Nanobody substitutions against a DUF3006 domain-containing protein

The target was a DUF3006 domain-containing protein from Gammaproteobacteria.

Target sequence: MKFDMSIDDNYASFIDKESGEAVFVESFDNVDFEVRIGTVTDSQEAGIIRAKTSDELNTKLEEVFRKFKGK

Starting nanobody, numbered sequentially along the chain: QVQLVESGGGLVQAGGSLRLSCAASGSIADAKLLGWYRQAPGKQRELVAVIQSNGKIIYADSVEGRSTISSDNAKNTVYLQLSSLKPEDTAVYYCNAVLRSPSSGRRHAHYWGQGTQVTVSS

The two are predicted to dock like this:
């Protein structure tokens, strides 16, 4: 799954075509990004990312997703 | 509260085509996810096609090349064109959208339709 959220977006969705896994990211201040991981019908909180750039945000999304899958 | 209503399902012979429509009671112009999922009896709801927040379209491998998802923001409607239908495409098809909640104005919510039955006979 590739993450390409803009730091300026207040919501993003990413869906894996093979597994149906979903990542949802919401932010109200574009500094703290709330992450949910699961499926479109059943997702759970996976943490909050703080980021100042899109590159930092997407790198941290990959880390949170990897940690979630490893659990 | 936004409502999604699917239509266009029915009984079709294998090899046939259907166009599914999903009418939203509110704007979909700023949707963060627009999609179609399906559920066959005894199975989990599975991806068919989605338009992600970044505009990228994702198709399940089982329907890639035989399906097209699109939207018409002026009509607040999402479409799924299915062709070369197979008996294994038989399922209830659900429209899904992630939209800004009318009550909060800032937080987004997931909305689901009631589903439309597609039955493909051999």
């Amino acid at each position: 799954m590739k993450f390409d959220m803009s730091i300026d977006d207040n919501y993003a969705s990413f869906i894996d075509k093979e597994s149906g896994e979903a990542v949802f990211v919401e932010s109200f201040d574009n500094v703290d990004f709330e992450v949910r991981i699961g499926t479109v019908t059943d997702s759970q909180e996976a943490g909050i990312i703080r980021a100042k750039t899109s590159d930092e945000l997407n790198t941290k999304l990959e880390e949170v997703f990897r940690k979630f899958k490893g659990k | 509260q936004v409502q999604l209503v699917e239509s266009g399902g029915g009984l079709v012979q294998a090899g046939g085509s259907l166009r599914l429509s999903c009418a939203a009671s509110g704007s979909i112009a700023d949707a963060k996810l627009l999609g179609w999922y399906r559920q066959a009896p005894g199975k989990q709801r599975e991806l068919v096609a989605v338009i992600q927040s970044n505009g990228k379209i994702i198709y399940a491998d089982s329907v890639e090349g035989r399906s097209t998802i699109s939207s018409d923001n002026a009509k607040n409607t999402v479409y799924l064109q299915l062709s070369s239908l197979k008996p294994e495409d038989t399922a209830v098809y659900y429209c899904n959208a992630v939209l800004r909640s009318p009550s909060s104005g800032r937080r987004h919510a997931h909305y689901w339709g009631q589903g439309t039955q597609v039955t493909v006979s051999s």

All structures and binding outcomes here were computed, and none was measured.

The first mutant was S53D/R107T/H108G. Binder S53 had hydrogen-bonded to target S13, R107 had formed salt bridges with target E26 and E34, and H108 had contacted target Y11 and E26. The modelled interface deteriorated sharply, leaving the starting design as the baseline. No reliable pose emerged, perhaps because the binder had lost positive charge facing an acidic patch.

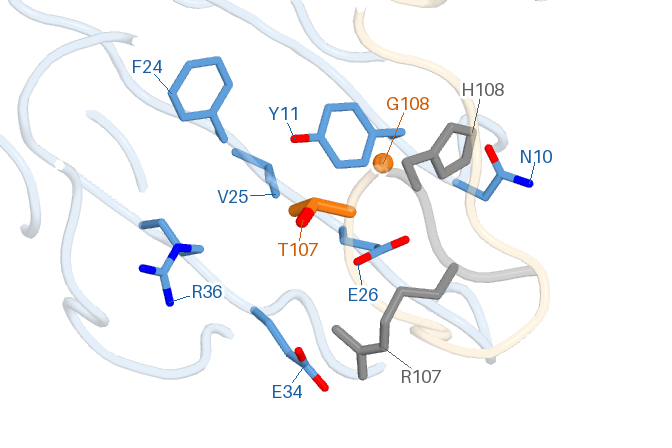
R107T/H108G overlaid on the starting pose, with old side chains gray, new ones orange and target residues, including Y11, E26 and E34, blue. Each close-up shows one of several predicted models, with close polar atoms joined by dashes; the text counts only contacts that most of the models share.

In L33E/G105I/H108F, binder L33 had rested against target S13 and I15, G105 had lacked a steady partner, and H108 had hydrogen-bonded to target E26. The modelled interface improved, and this mutant became the baseline. In a shifted pose, E33 hydrogen-bonded to target S13, I105 reached target F28, and F108 lay against target N10, Y11 and E26. Broader packing may have helped, though no substitution was tested alone.

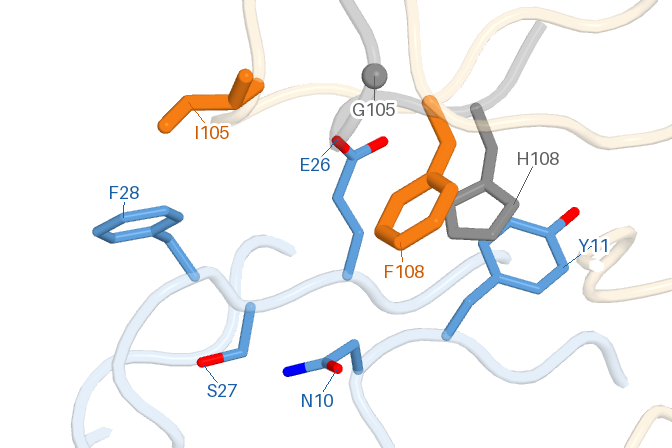
H108F and G105I beside target N10, Y11, E26 and F28.

K32S/I58Q/R106Y replaced residues that had touched target Y11, K17 (faintly) and F28, respectively. A large deterioration of the modelled interface followed. The new residues kept those partners, but binder F108 lost its backbone hydrogen bond to target E26. Removing two positive charges against an acidic target may also have hurt.

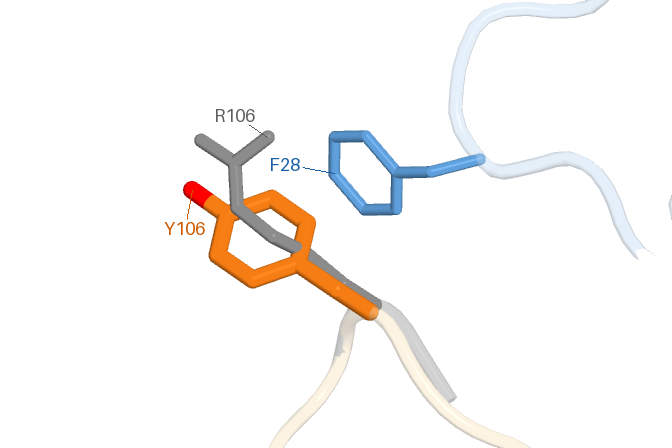
R106Y beside target F28.

E33Q/R106L altered the glutamate contacting target Y11 and S13 and the arginine lying on target F28. The modelled interface deteriorated severely. The binder could not be placed with confidence, so no contacts were available to explain why.

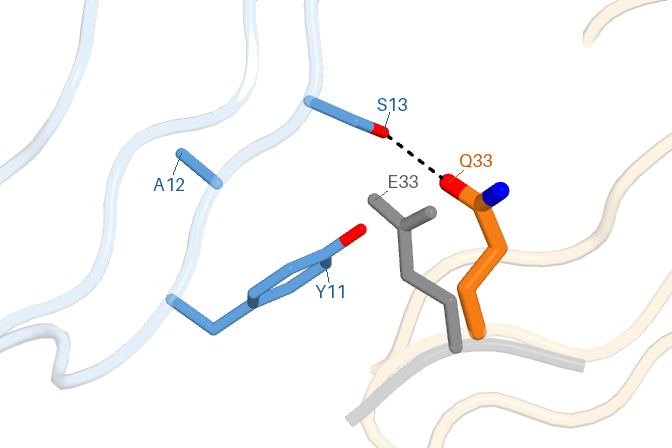
E33Q near target Y11, A12 and S13.

Before K56D/R107F, binder K56 had formed a salt bridge with target D4, while R107 had grazed target E26. Here the modelled interface deteriorated. D56 found no steady partner, F107 only brushed target E26 and E34, and binder I105 and R106 came off target F28. Turning a lysine acidic near an aspartate plausibly contributed.

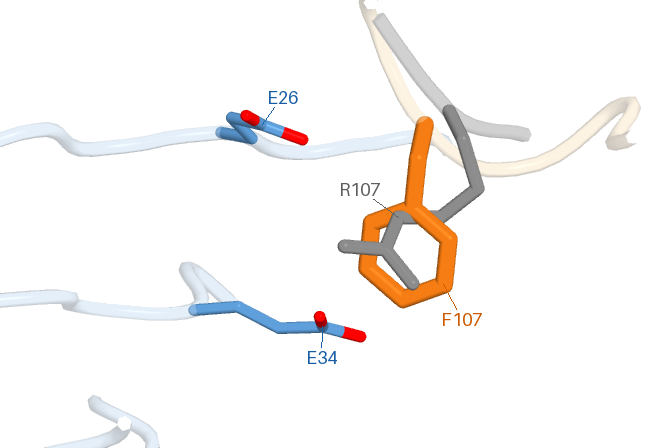
R107F near target E26 and E34.

R106L/F108Y changed the residue on target F28 and the ring against target N10, Y11 and E26. The modelled interface deteriorated. L106 still met target F28, but binder I105 no longer did, and Y108 packed only against target Y11. A new salt bridge from binder R107 to target E34 apparently did not offset the reduced packing.

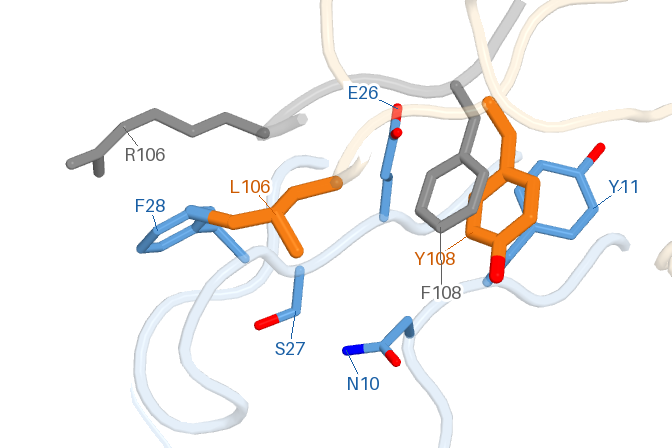
R106L/F108Y with target N10, Y11, E26 and F28.

F108Y/H110Y paired the same substitution at 108 with replacement of H110, which had hydrogen-bonded to target Y11 and leaned on target F24. The result was a deterioration of the modelled interface. Y110 kept the packing without the hydrogen bond, and Y108 lost target N10 and its backbone bond to target E26. The extra hydroxyls may have fitted poorly.

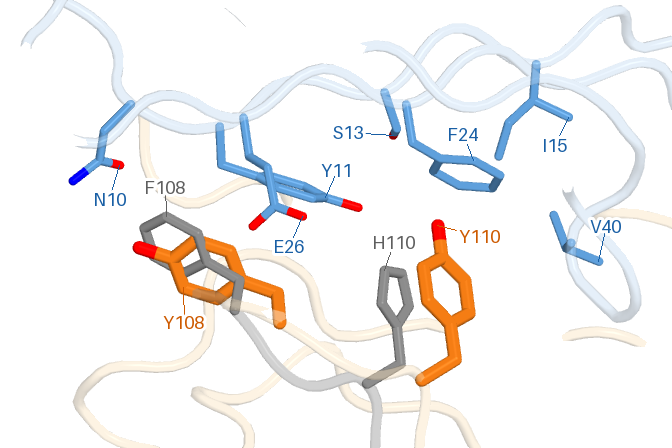
F108Y/H110Y with target N10, Y11, F24 and E26.

In Y59N/R106L/F108K, the backbone of binder Y59 had bonded to target K17, R106 had touched target F28, and F108 had covered target N10, Y11 and E26. The modelled interface deteriorated greatly, with no dependable pose. A flexible, charged lysine was possibly a poor replacement for the flat ring.

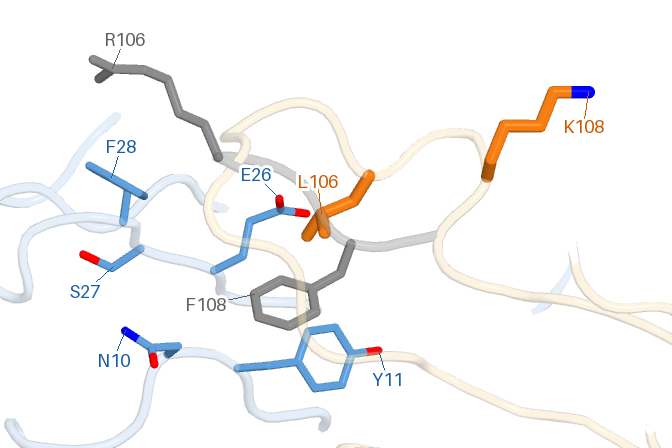
F108K and R106L overlaid on the baseline pose near target Y11, E26 and F28.

Q52W/I58L replaced residues that had only skimmed target S13 and K17, respectively. The modelled interface improved, and both substitutions entered the baseline. W52 hydrogen-bonded to target S13 and packed against I15, while L58 contacted target I15 and K17. Binder E33 also gained a hydrogen bond to target Y11. The pair probably filled a loose part of the interface, with tryptophan offering both nonpolar surface and a hydrogen-bond donor.

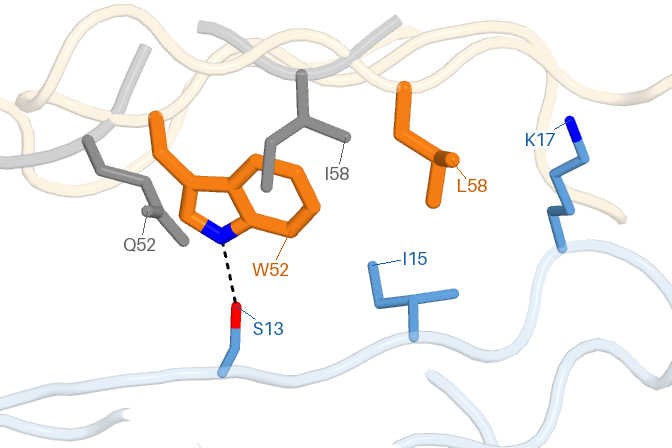
Q52W/I58L beside target S13, I15 and K17.

With E33T/V98I, the outgoing glutamate had hydrogen-bonded to target Y11 and S13, and the valine had sat against target Y11. The modelled interface deteriorated steeply, and the pose was uncertain. Threonine may have been too short to make those bonds, or isoleucine too bulky for the space.

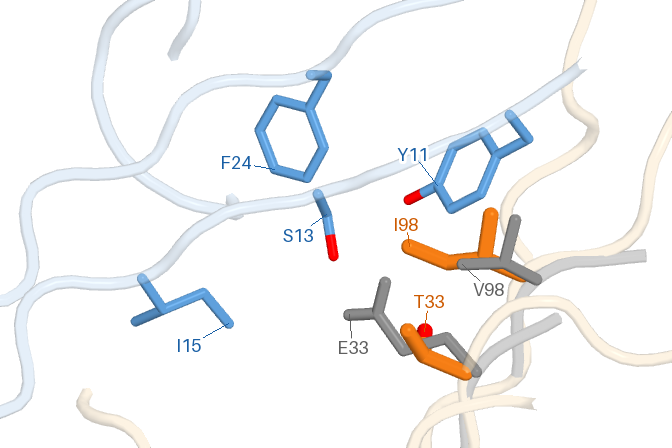
E33T/V98I overlaid on the baseline pose near target Y11 and S13.

Y59H/V98T/R106V involved a marginal contact with target K17 and packing against target Y11 and F28, respectively. Deterioration of the modelled interface was large. No trustworthy pose remained, so a penalty for placing polar threonine against the target's Y11 ring was only one possibility.

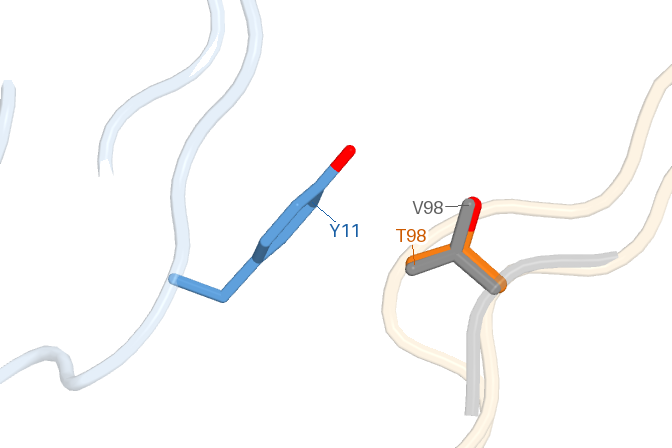
V98T overlaid on the baseline pose beside target Y11.

L58I/Y59F/F108H restored two starting residues and removed a hydroxyl. Binder L58 had contacted target I15 and K17, Y59 had grazed that lysine, and F108 had met target N10, Y11 and E26. The modelled interface deteriorated. I58 packed only against target I15, and H108 only against target Y11, though its backbone bonded to target E26. Thinner packing was the likely cost.

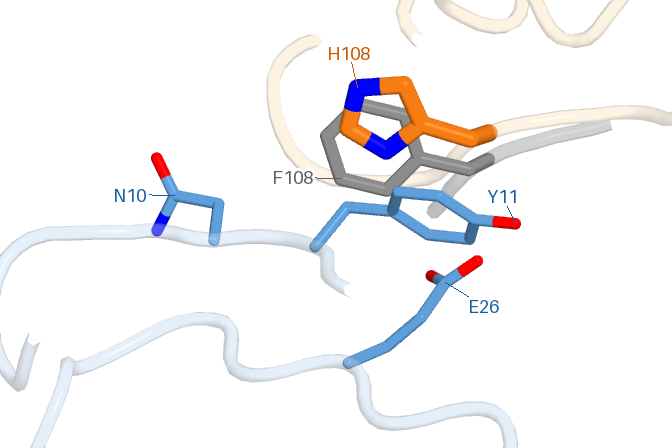
F108H with target N10, Y11 and E26.

R106Q/F108L exchanged the arginine on target F28 and the phenylalanine on target N10, Y11 and E26. With this pair the modelled interface deteriorated. Q106 kept its partner, but L108 missed target N10, suggesting that leucine covered less than the ring. Binder L47 and W52 also lost their packing against target K17 and I15.

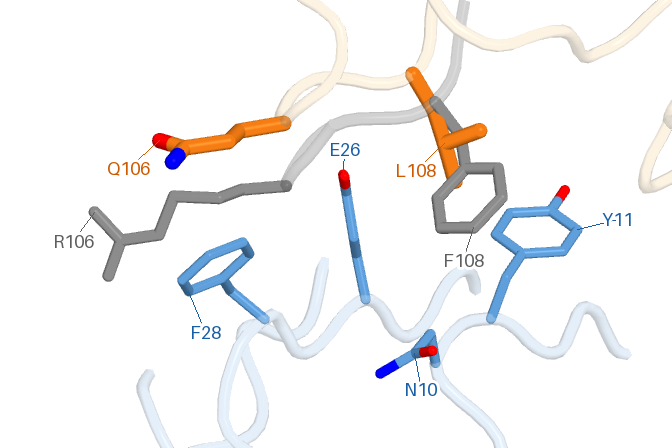
R106Q/F108L with target N10, Y11, E26 and F28.

In V50M/V98F/F108Y, binder V50 had scarcely reached target I15, while V98 and F108 had both pressed on target Y11. The modelled interface deteriorated heavily, and no convincing pose was found. All three side chains grew, making crowding a plausible cause.

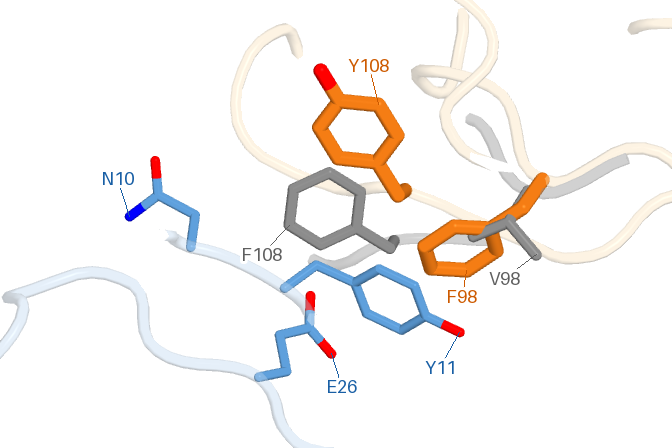
V98F and F108Y near target N10, Y11 and E26.

Y59T/R100G shortened residues that had made only glancing contact with target K17 and N10. The modelled interface improved, making this mutant the baseline. T59 still grazed target K17, and G100 had no steady contact. Elsewhere, binder K32 gained a hydrogen bond to target N10, W52 came off target I15, and R106 traded target F28 for a salt bridge with E26, close to the target's like-charged R36. The benefit seemed indirect, perhaps because glycine let the CDR3 loop settle differently.

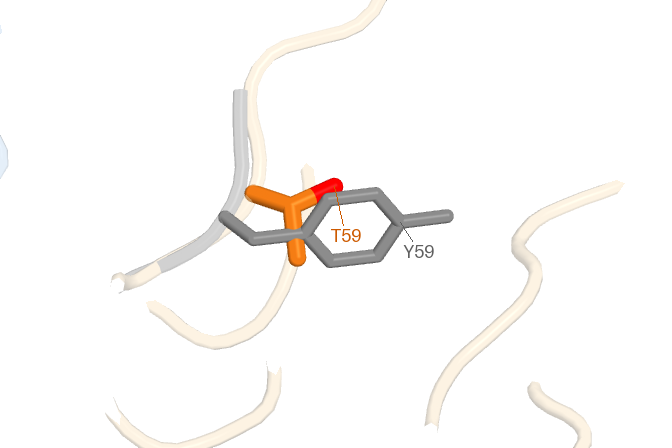
Y59T, with no target residue near enough to be drawn.

L58V/F108I/H110G replaced the leucine on target I15 and K17, the phenylalanine on target N10 and Y11, and the histidine on target F24. The modelled interface deteriorated drastically. The binder had no reliable placement, possibly because three packing side chains shrank together.

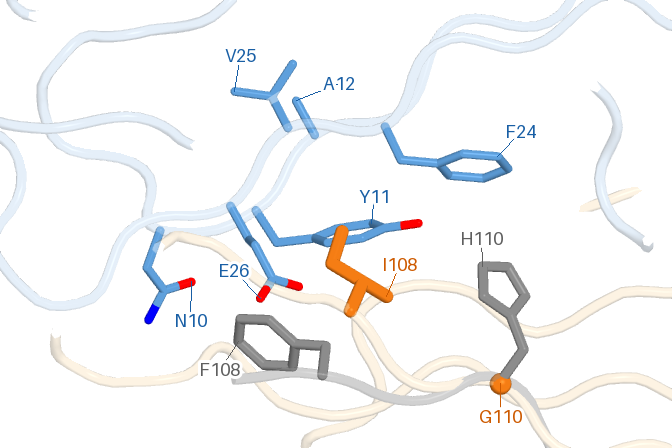
F108I and H110G overlaid on the baseline pose near target N10, Y11 and F24.

The best design carried L33E/Q52W/I58L/Y59T/R100G/G105I/H108F. Its modelled interface was confidently predicted and had improved greatly over the start.

Final sequence: QVQLVESGGGLVQAGGSLRLSCAASGSIADAKELGWYRQAPGKQRELVAVIWSNGKILTADSVEGRSTISSDNAKNTVYLQLSSLKPEDTAVYYCNAVLGSPSSIRRFAHYWGQGTQVTVSS

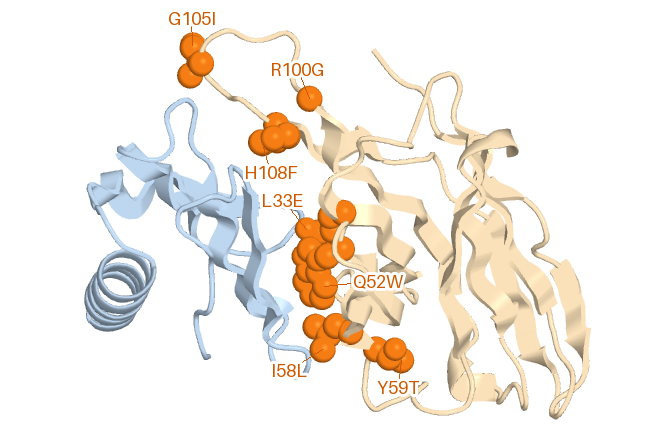
The final complex, with the target pale blue, the binder pale orange and side chains that differ from the start as orange spheres.

The predictions favored a binder that surrounded target Y11 with a hydrogen-bonding glutamate at 33, a small nonpolar valine at 98 and a phenylalanine at 108. They also favored tryptophan at 52 bonding to target S13, leucine at 58 against target I15 and K17, and the smaller pair T59/G100. Binder K32, R106 and R107 supplied long basic side chains near target N10, E26 and F28, while the rings of binder H110, Y37 and W112 covered target F24, V40 and T41.

The predictions disfavored mutants that removed those basic residues, put an acid at 56 near target D4, or replaced binder E33, V98, F108 or H110, even with similar side chains. Because every mutant combined substitutions, the preference at each position remained an inference.